Nanobody variants against an Emticicia PIN domain-containing protein

Target, a PIN domain-containing protein from Emticicia: MKTYIVDANVLMSILISGKAVYRNLLKEYVFLSSDFAFIEIDKYQKVILQKAKLDNDSFKHFSYFVFSNVHFLPNYVIDENVKQKAIALVSDVDIKDVAYVALSMQLDITLLTRDQVLHDGLRKKGFRSIQMFDDFLRNA

Starting nanobody, numbered sequentially along the chain: QVQLVESGGGLVQVGGSLRLSCVVSGSTFLLIKFGWYRQAPGKRREMVADINVNESTKYAGSVKGRFTISRDNAKKTSYLQMNNVKPEDTGVYYCRLISPLLYWGQGTQVTVSS

Predicted complex (target, then binder):
């Protein structure tokens, strides 16, 4: 099975939509993320609940499924020199994404994002391990 | 619980070959990235090669074309094939695994002799 990294925005999009297709996707592919995603999702939990398409009970079950099928990696698995390279790469684009970019560099695994500015900015700097989530879905 | 055991080290003549193995034991099903590192006496531990779950590989410049990393998911094992070894390749070789936590093996000695 092919393995990808997802940022918090992709995860929030999945949770909000609640579509049954994501159950199949999460079983066909291996998805990784940074444990920093918990901080981001917690920050936006009220917005997620307000926008969620599922009712409360269905959302709870779907959320449990999503979080049980994504593997969250702790920050310490990323080498310090890799963290510094990631900071240098993203500092003038969007520093809030440094955790996901650093994880992508450490693992040499493609980061899926919904942030077009981040995607285009990093590719212009030669970072190719990044893909738009909508493009991934078209080809999945 | 999770343990990494390196084997296959030993004495090898300059220009010779050696194959190292790193076997993962314990409860894990997701082997995200294997790495091989080495440490010569008085030097810092350095990366030699790594291979991720998608079988993408990277090598240190000093070993490109001579060393090959591979993995066997069914055996939960990574291999480092060392060809055309040089005296500079002498050191303790360590296996590292990200899965999803980080694990190190105890190391295996490789000594390249004239």

All structures and effects described here come from computation, and none was measured by experiment.

1. The first variant is I32V/N52K/K58Y/L101E. In the starting nanobody, I32 rests against target L32, L73 and L107, and N52 hydrogen-bonds to the backbone of target L107 and D108. K58 forms a salt bridge with target D108, and L101 lies against target P74 and Y76. The variant is a far poorer predicted binder. No reliable placement is found, so the loss cannot be traced to one substitution. The starting design remains the baseline.

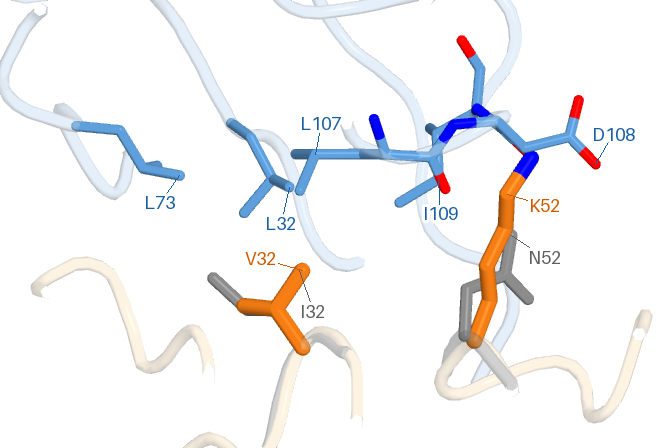
I32V and N52K laid onto the earlier pose near target L32, L73, L107 and D108, with old side chains gray, new ones orange and target residues blue. Throughout, dashed lines are the polar contacts of just the one model drawn; a bond that most other predictions lack is treated as absent in the text.

2. L101G removes the CDR3 side chain that meets target P74 and Y76. Predicted binding is improved, and this becomes the baseline. G101 only grazes target Y76 and V77, and nanobody P100 loses its close contact with target L73. The contacts do not explain the gain, though glycine may let the loop bend with less strain.

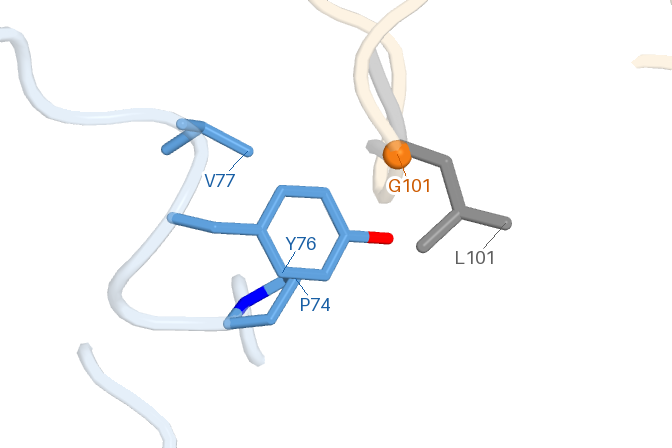
L101G with target P74, Y76 and V77.

3. P100F/L102W places aromatic rings on either side of G101. P100 brushes target L73, P74 and V77, while L102 sits against target Y76. The pair is predicted to weaken binding greatly and is dropped. The model cannot position the variant with confidence; one or both rings may be too bulky here.

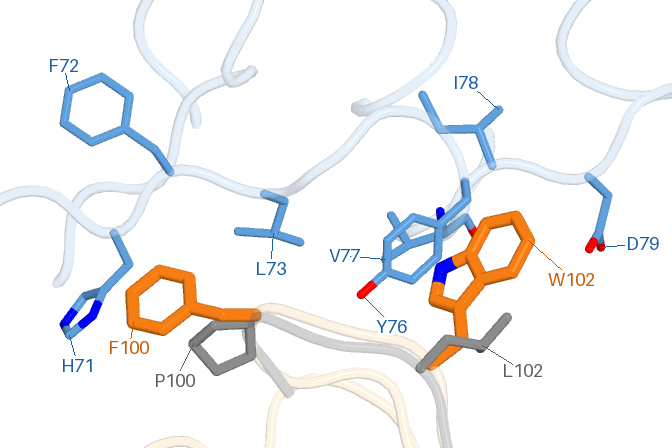
P100F and L102W laid onto the earlier pose near target L73, Y76 and V77.

4. Next is I32Q/S56V/R96F/L102Y. I32 contacts target L32, L73 and L107, S56 hydrogen-bonds to target D108, R96 pairs with target D79, and L102 contacts target Y76. The variant comes out far behind in the prediction, and the baseline stands. There is no dependable pose to inspect. A polar amide among leucines and a lost salt bridge are both plausible costs, but neither is isolated.

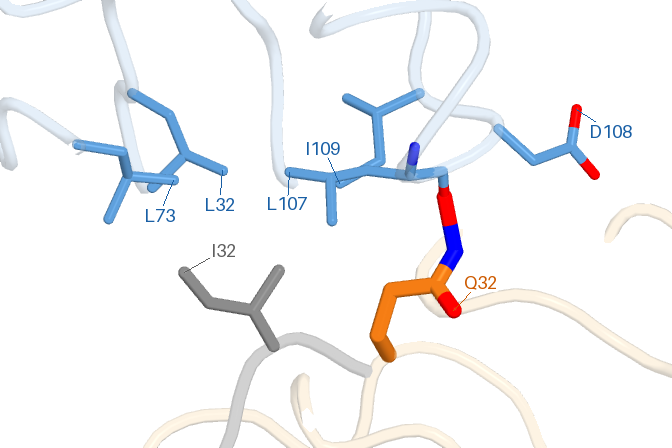
I32Q with target L32, L73 and L107.

5. V53I/K58R makes two conservative changes in CDR2, where V53 touches target T3 and K58 lies against target D108. This is a better predicted binder, and both substitutions enter the baseline. I53 keeps the T3 contact, nanobody N54 now also leans on T3, and R58 makes a salt bridge with D108. Arginine's broad charged group may engage the carboxylate more readily than lysine does, although the substitutions are not separated here.

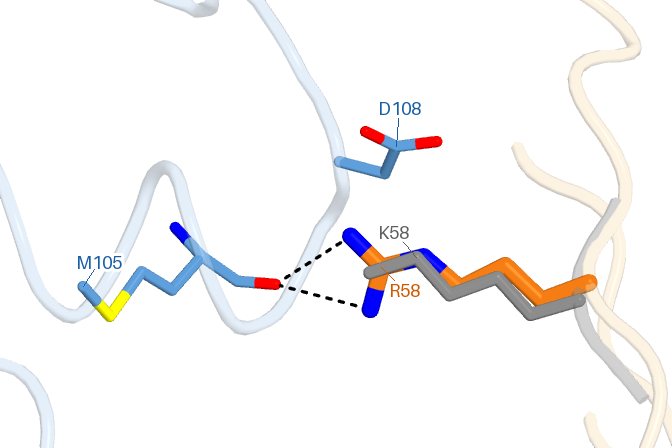
K58R with target M105 and D108.

6. L102D puts a carboxylate in place of the CDR3 leucine that lies against target Y76. Predicted binding is sharply reduced, and the leucine stays. The nanobody adopts a different pose, with D102 just reaching target K43. With the rest of the nanobody as it stands, aspartate apparently cannot hold the loop against Y76.

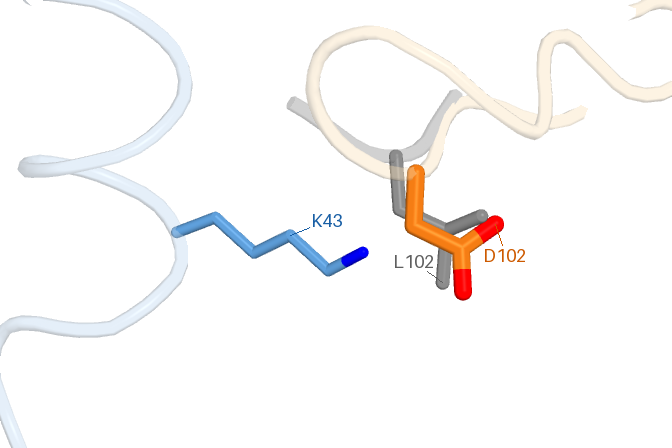
L102D near target K43, with the old binder laid onto the new pose.

7. In K33V/N54W/R96Q/G101V, the outgoing K33 contacts target L107 and hydrogen-bonds to the backbone of target Q106. N54 touches target K2 and T3 and bonds to the T3 backbone, R96 pairs with target D79, and G101 skims target Y76 and V77. The prediction puts this variant far behind the baseline, which is retained. No trustworthy pose emerges. Lost polar contacts or added bulk could each be responsible.

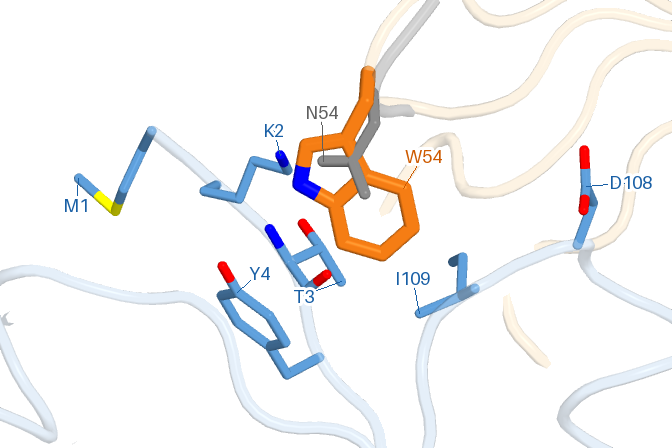
N54W laid onto the earlier pose near target K2, T3 and D108.

8. N52F replaces the CDR2 asparagine that hydrogen-bonds to the backbone of target L107 and D108. On its own it is predicted to weaken binding severely, and it is discarded. The complex can no longer be modelled with confidence. A phenyl ring cannot form the amide's hydrogen bonds and probably crowds the target backbone.

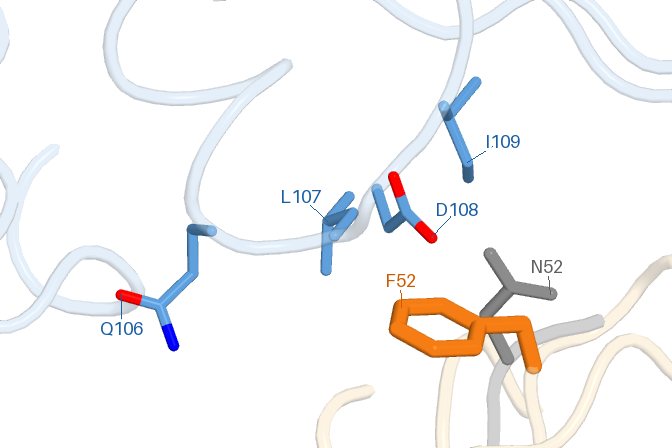
N52F with target Q106, L107, D108 and I109.

9. L102N tries a neutral amide in place of the leucine contacting target Y76. The result is a much poorer predicted binder, so the baseline holds. N102 finds no lasting partner on the target. The loss in variant 6 therefore seems to involve more than charge: this version of the loop probably depends on the leucine's nonpolar contact.

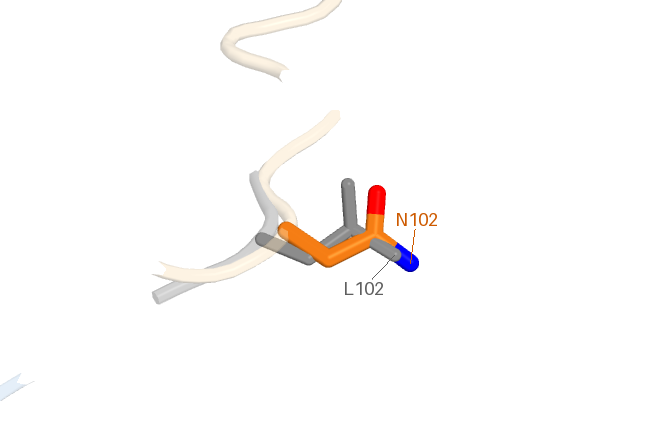
L102N, with the old binder laid onto the new pose and no target residue close enough to draw.

10. I32L/N52D changes two residues while preserving their size. I32 meets target L32, L73 and L107, and N52 bonds to the backbone of target L107 and D108. Predicted binding is greatly reduced, and neither substitution is kept. The pose is uncertain. Aspartate lacks asparagine's hydrogen-bond donor and would bring negative charge close to target D108, but the altered branching at nanobody position 32 may also matter.

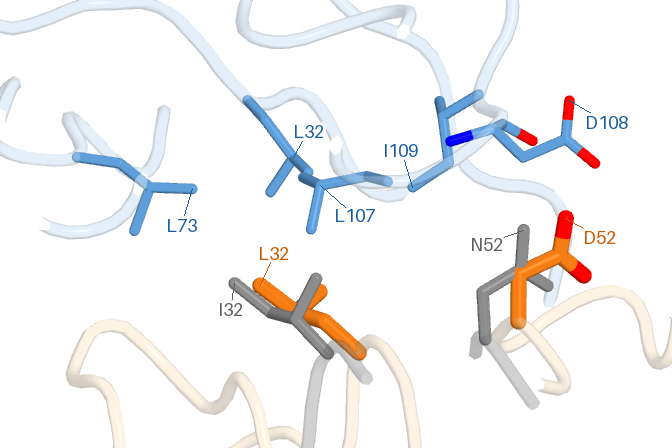
I32L and N52D with target L32, L73, L107 and D108.

11. S56N exchanges the CDR2 serine that hydrogen-bonds to target D108. The variant comes out ahead in the prediction and is the new baseline. N56 makes only a glancing contact with D108, so the serine's bond appears dispensable. The contacts offer no reason for the improvement.

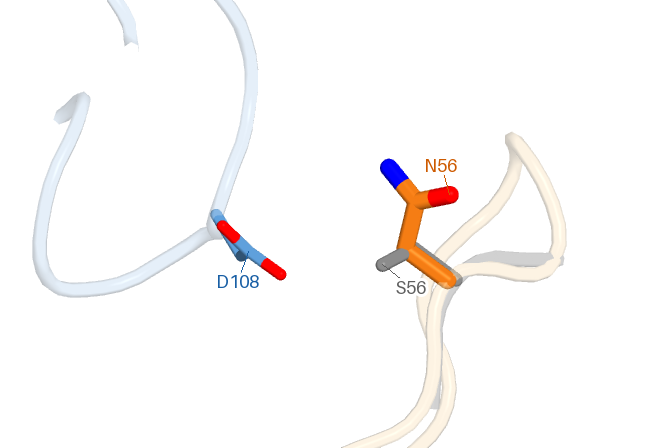
S56N with target D108.

12. I32T shortens the CDR1 side chain lying against target L32, L73 and L107 and gives it a hydroxyl. It is a poorer predicted binder, and isoleucine is retained. T32 reaches only L107. Threonine is probably too small and too polar to cover this cluster of leucines.

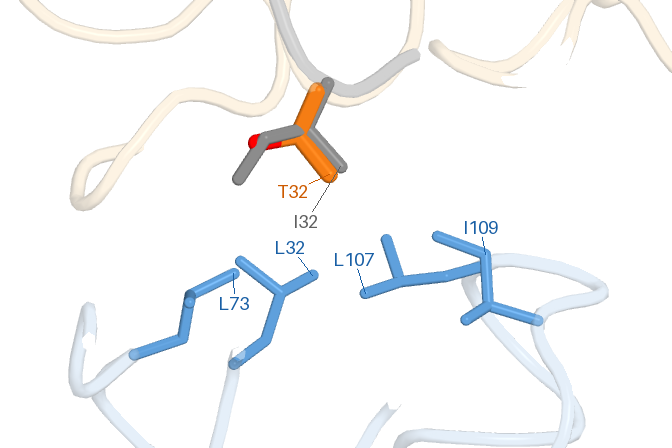
I32T with target L32, L73, L107 and I109.

13. T28V/K33L/P100G/L102D alters CDR1 and CDR3 together. T28 has no consistent target contact, and K33 touches target L107 and bonds to the backbone of target Q106. P100 brushes target L73, P74 and V77, and L102 rests on target Y76 and V77. The combination is predicted to strengthen binding, and all four substitutions join the baseline. V28 remains off the interface, L33 keeps the L107 contact without the hydrogen bond, and G100 lightly touches L73, P74 and Y76. D102 lies against Y76 and V77, while nanobody R96 gains a hydrogen bond to the V77 backbone. The aspartate that was so costly in variant 6 is now accommodated, perhaps because adjacent glycines let the loop settle differently. No single substitution can be credited.

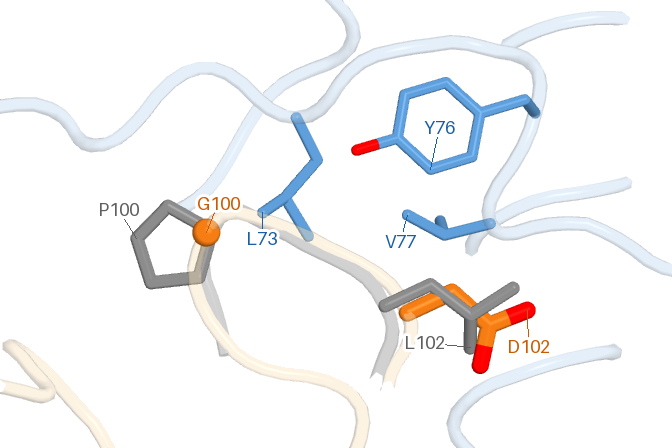
L102D and P100G with target L73, Y76 and V77.

14. The next variant is F29S/N56G/R58K/D102T. F29 contacts target H71, and N56 grazes target D108. R58 lies against D108 and hydrogen-bonds to the backbone of target M105 and Q106, while D102 contacts target Y76 and V77. Predicted binding is essentially unchanged, and the baseline is kept. S29 and G56 have no steady partners, K58 only brushes M105 and D108, and nanobody R96 loses its bond to V77. The T102 backbone hydrogen-bonds to Y76. That bond may offset the losses, or the lost contacts may contribute little.

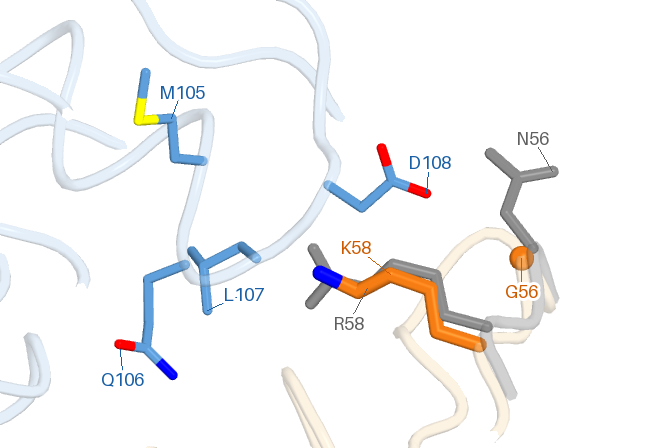
R58K and N56G with target M105, Q106, L107 and D108.

15. I53V restores the original valine at the CDR2 position touching target T3. It comes out about level in the prediction, so I53 stays. V53 still meets T3, although nanobody L30 loses contact with target H71. The extra carbon seems to matter little, which suggests that K58R supplied most of the gain in variant 5.

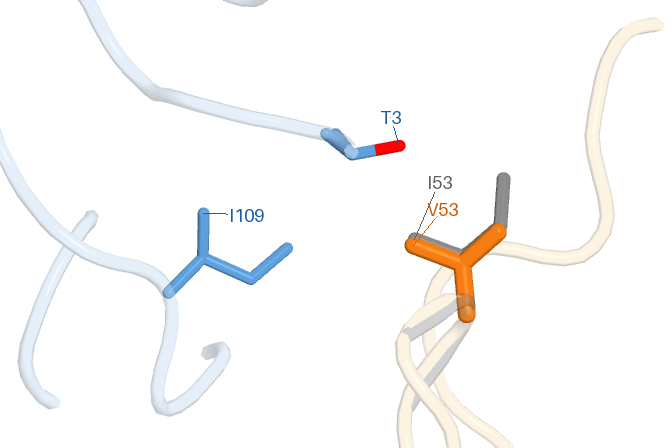
I53V with target T3 and I109.

16. L33W/I53L/R58F/G100S spans all three loops. L33 contacts target L107, and I53 contacts target T3. R58 lies against target D108 and bonds to the backbone of target M105 and Q106, and G100 skims target L73, P74 and Y76. Predicted binding is much reduced, and the variant is set aside. W33 keeps the L107 contact and bonds to the Q106 backbone, L53 reaches T3 and target V30, and S100 touches the same residues as glycine. Nanobody N52 gains contact with target I109, and N54 gains a hydrogen bond to T3, but F58 has no stable partner. Losing the basic residue beside D108 is a plausible cause, though it is not tested alone.

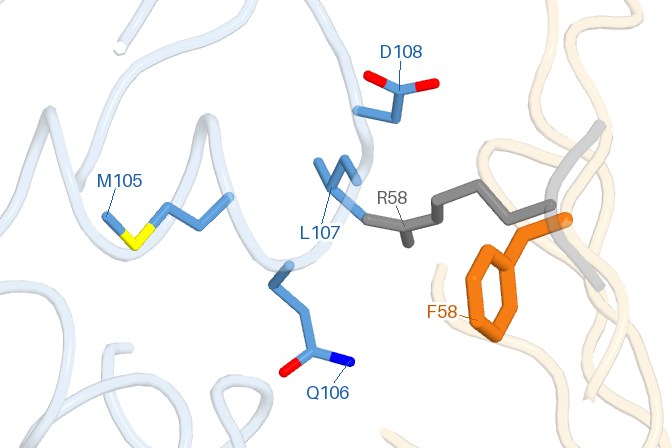
R58F with target M105, Q106, L107 and D108.

The best design is variant 13, which carries T28V/K33L/V53I/S56N/K58R/P100G/L101G/L102D relative to the start. It is a far better predicted binder than the starting nanobody, and its interface is modelled with confidence.

Final nanobody: QVQLVESGGGLVQVGGSLRLSCVVSGSVFLLILFGWYRQAPGKRREMVADININENTRYAGSVKGRFTISRDNAKKTSYLQMNNVKPEDTGVYYCRLISGGDYWGQGTQVTVSS

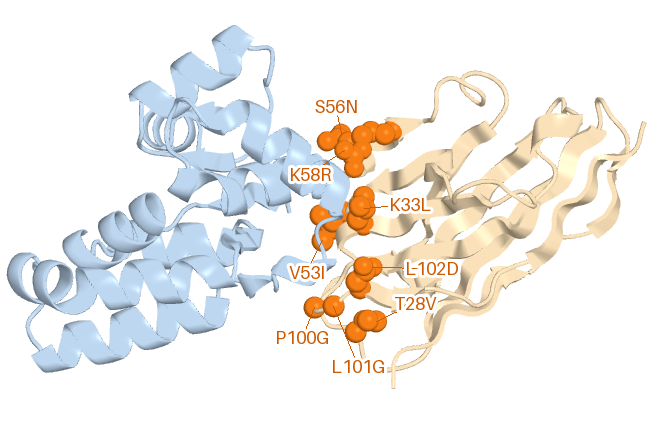
The whole final complex, with the target pale blue, the nanobody pale orange and side chains that differ from the start as orange spheres.

Against this target, the predictions favor a nonpolar center bordered by hydrogen bonds and charge pairs. Nanobody I32 covers target L32, L73 and L107, supported by L33 and I98 on L107, and threonine is a poorer fit at position 32. Nanobody N52 supplies a compact amide to the backbone of target L107 and D108, and every variant replacing it fares much worse. Position 58 appears to suit a basic residue beside target D108, with arginine retained and lysine tolerated in one combination. Nanobody N54 on the target T3 backbone and R96 opposite target D79 are worth preserving, though neither is changed alone. Valine or isoleucine serves at position 53.

In CDR3, the predictions favor glycine at 101 and accept it at 100. Position 102, facing target Y76 and V77, depends on context: aspartate and asparagine are costly with P100 and K33 in place, whereas aspartate and threonine are accommodated in the later background. The changes to avoid are shrinking nanobody I32, replacing N52 and introducing aromatic side chains at the interface, which accompanies a large predicted loss each time, though only N52F shows this in isolation.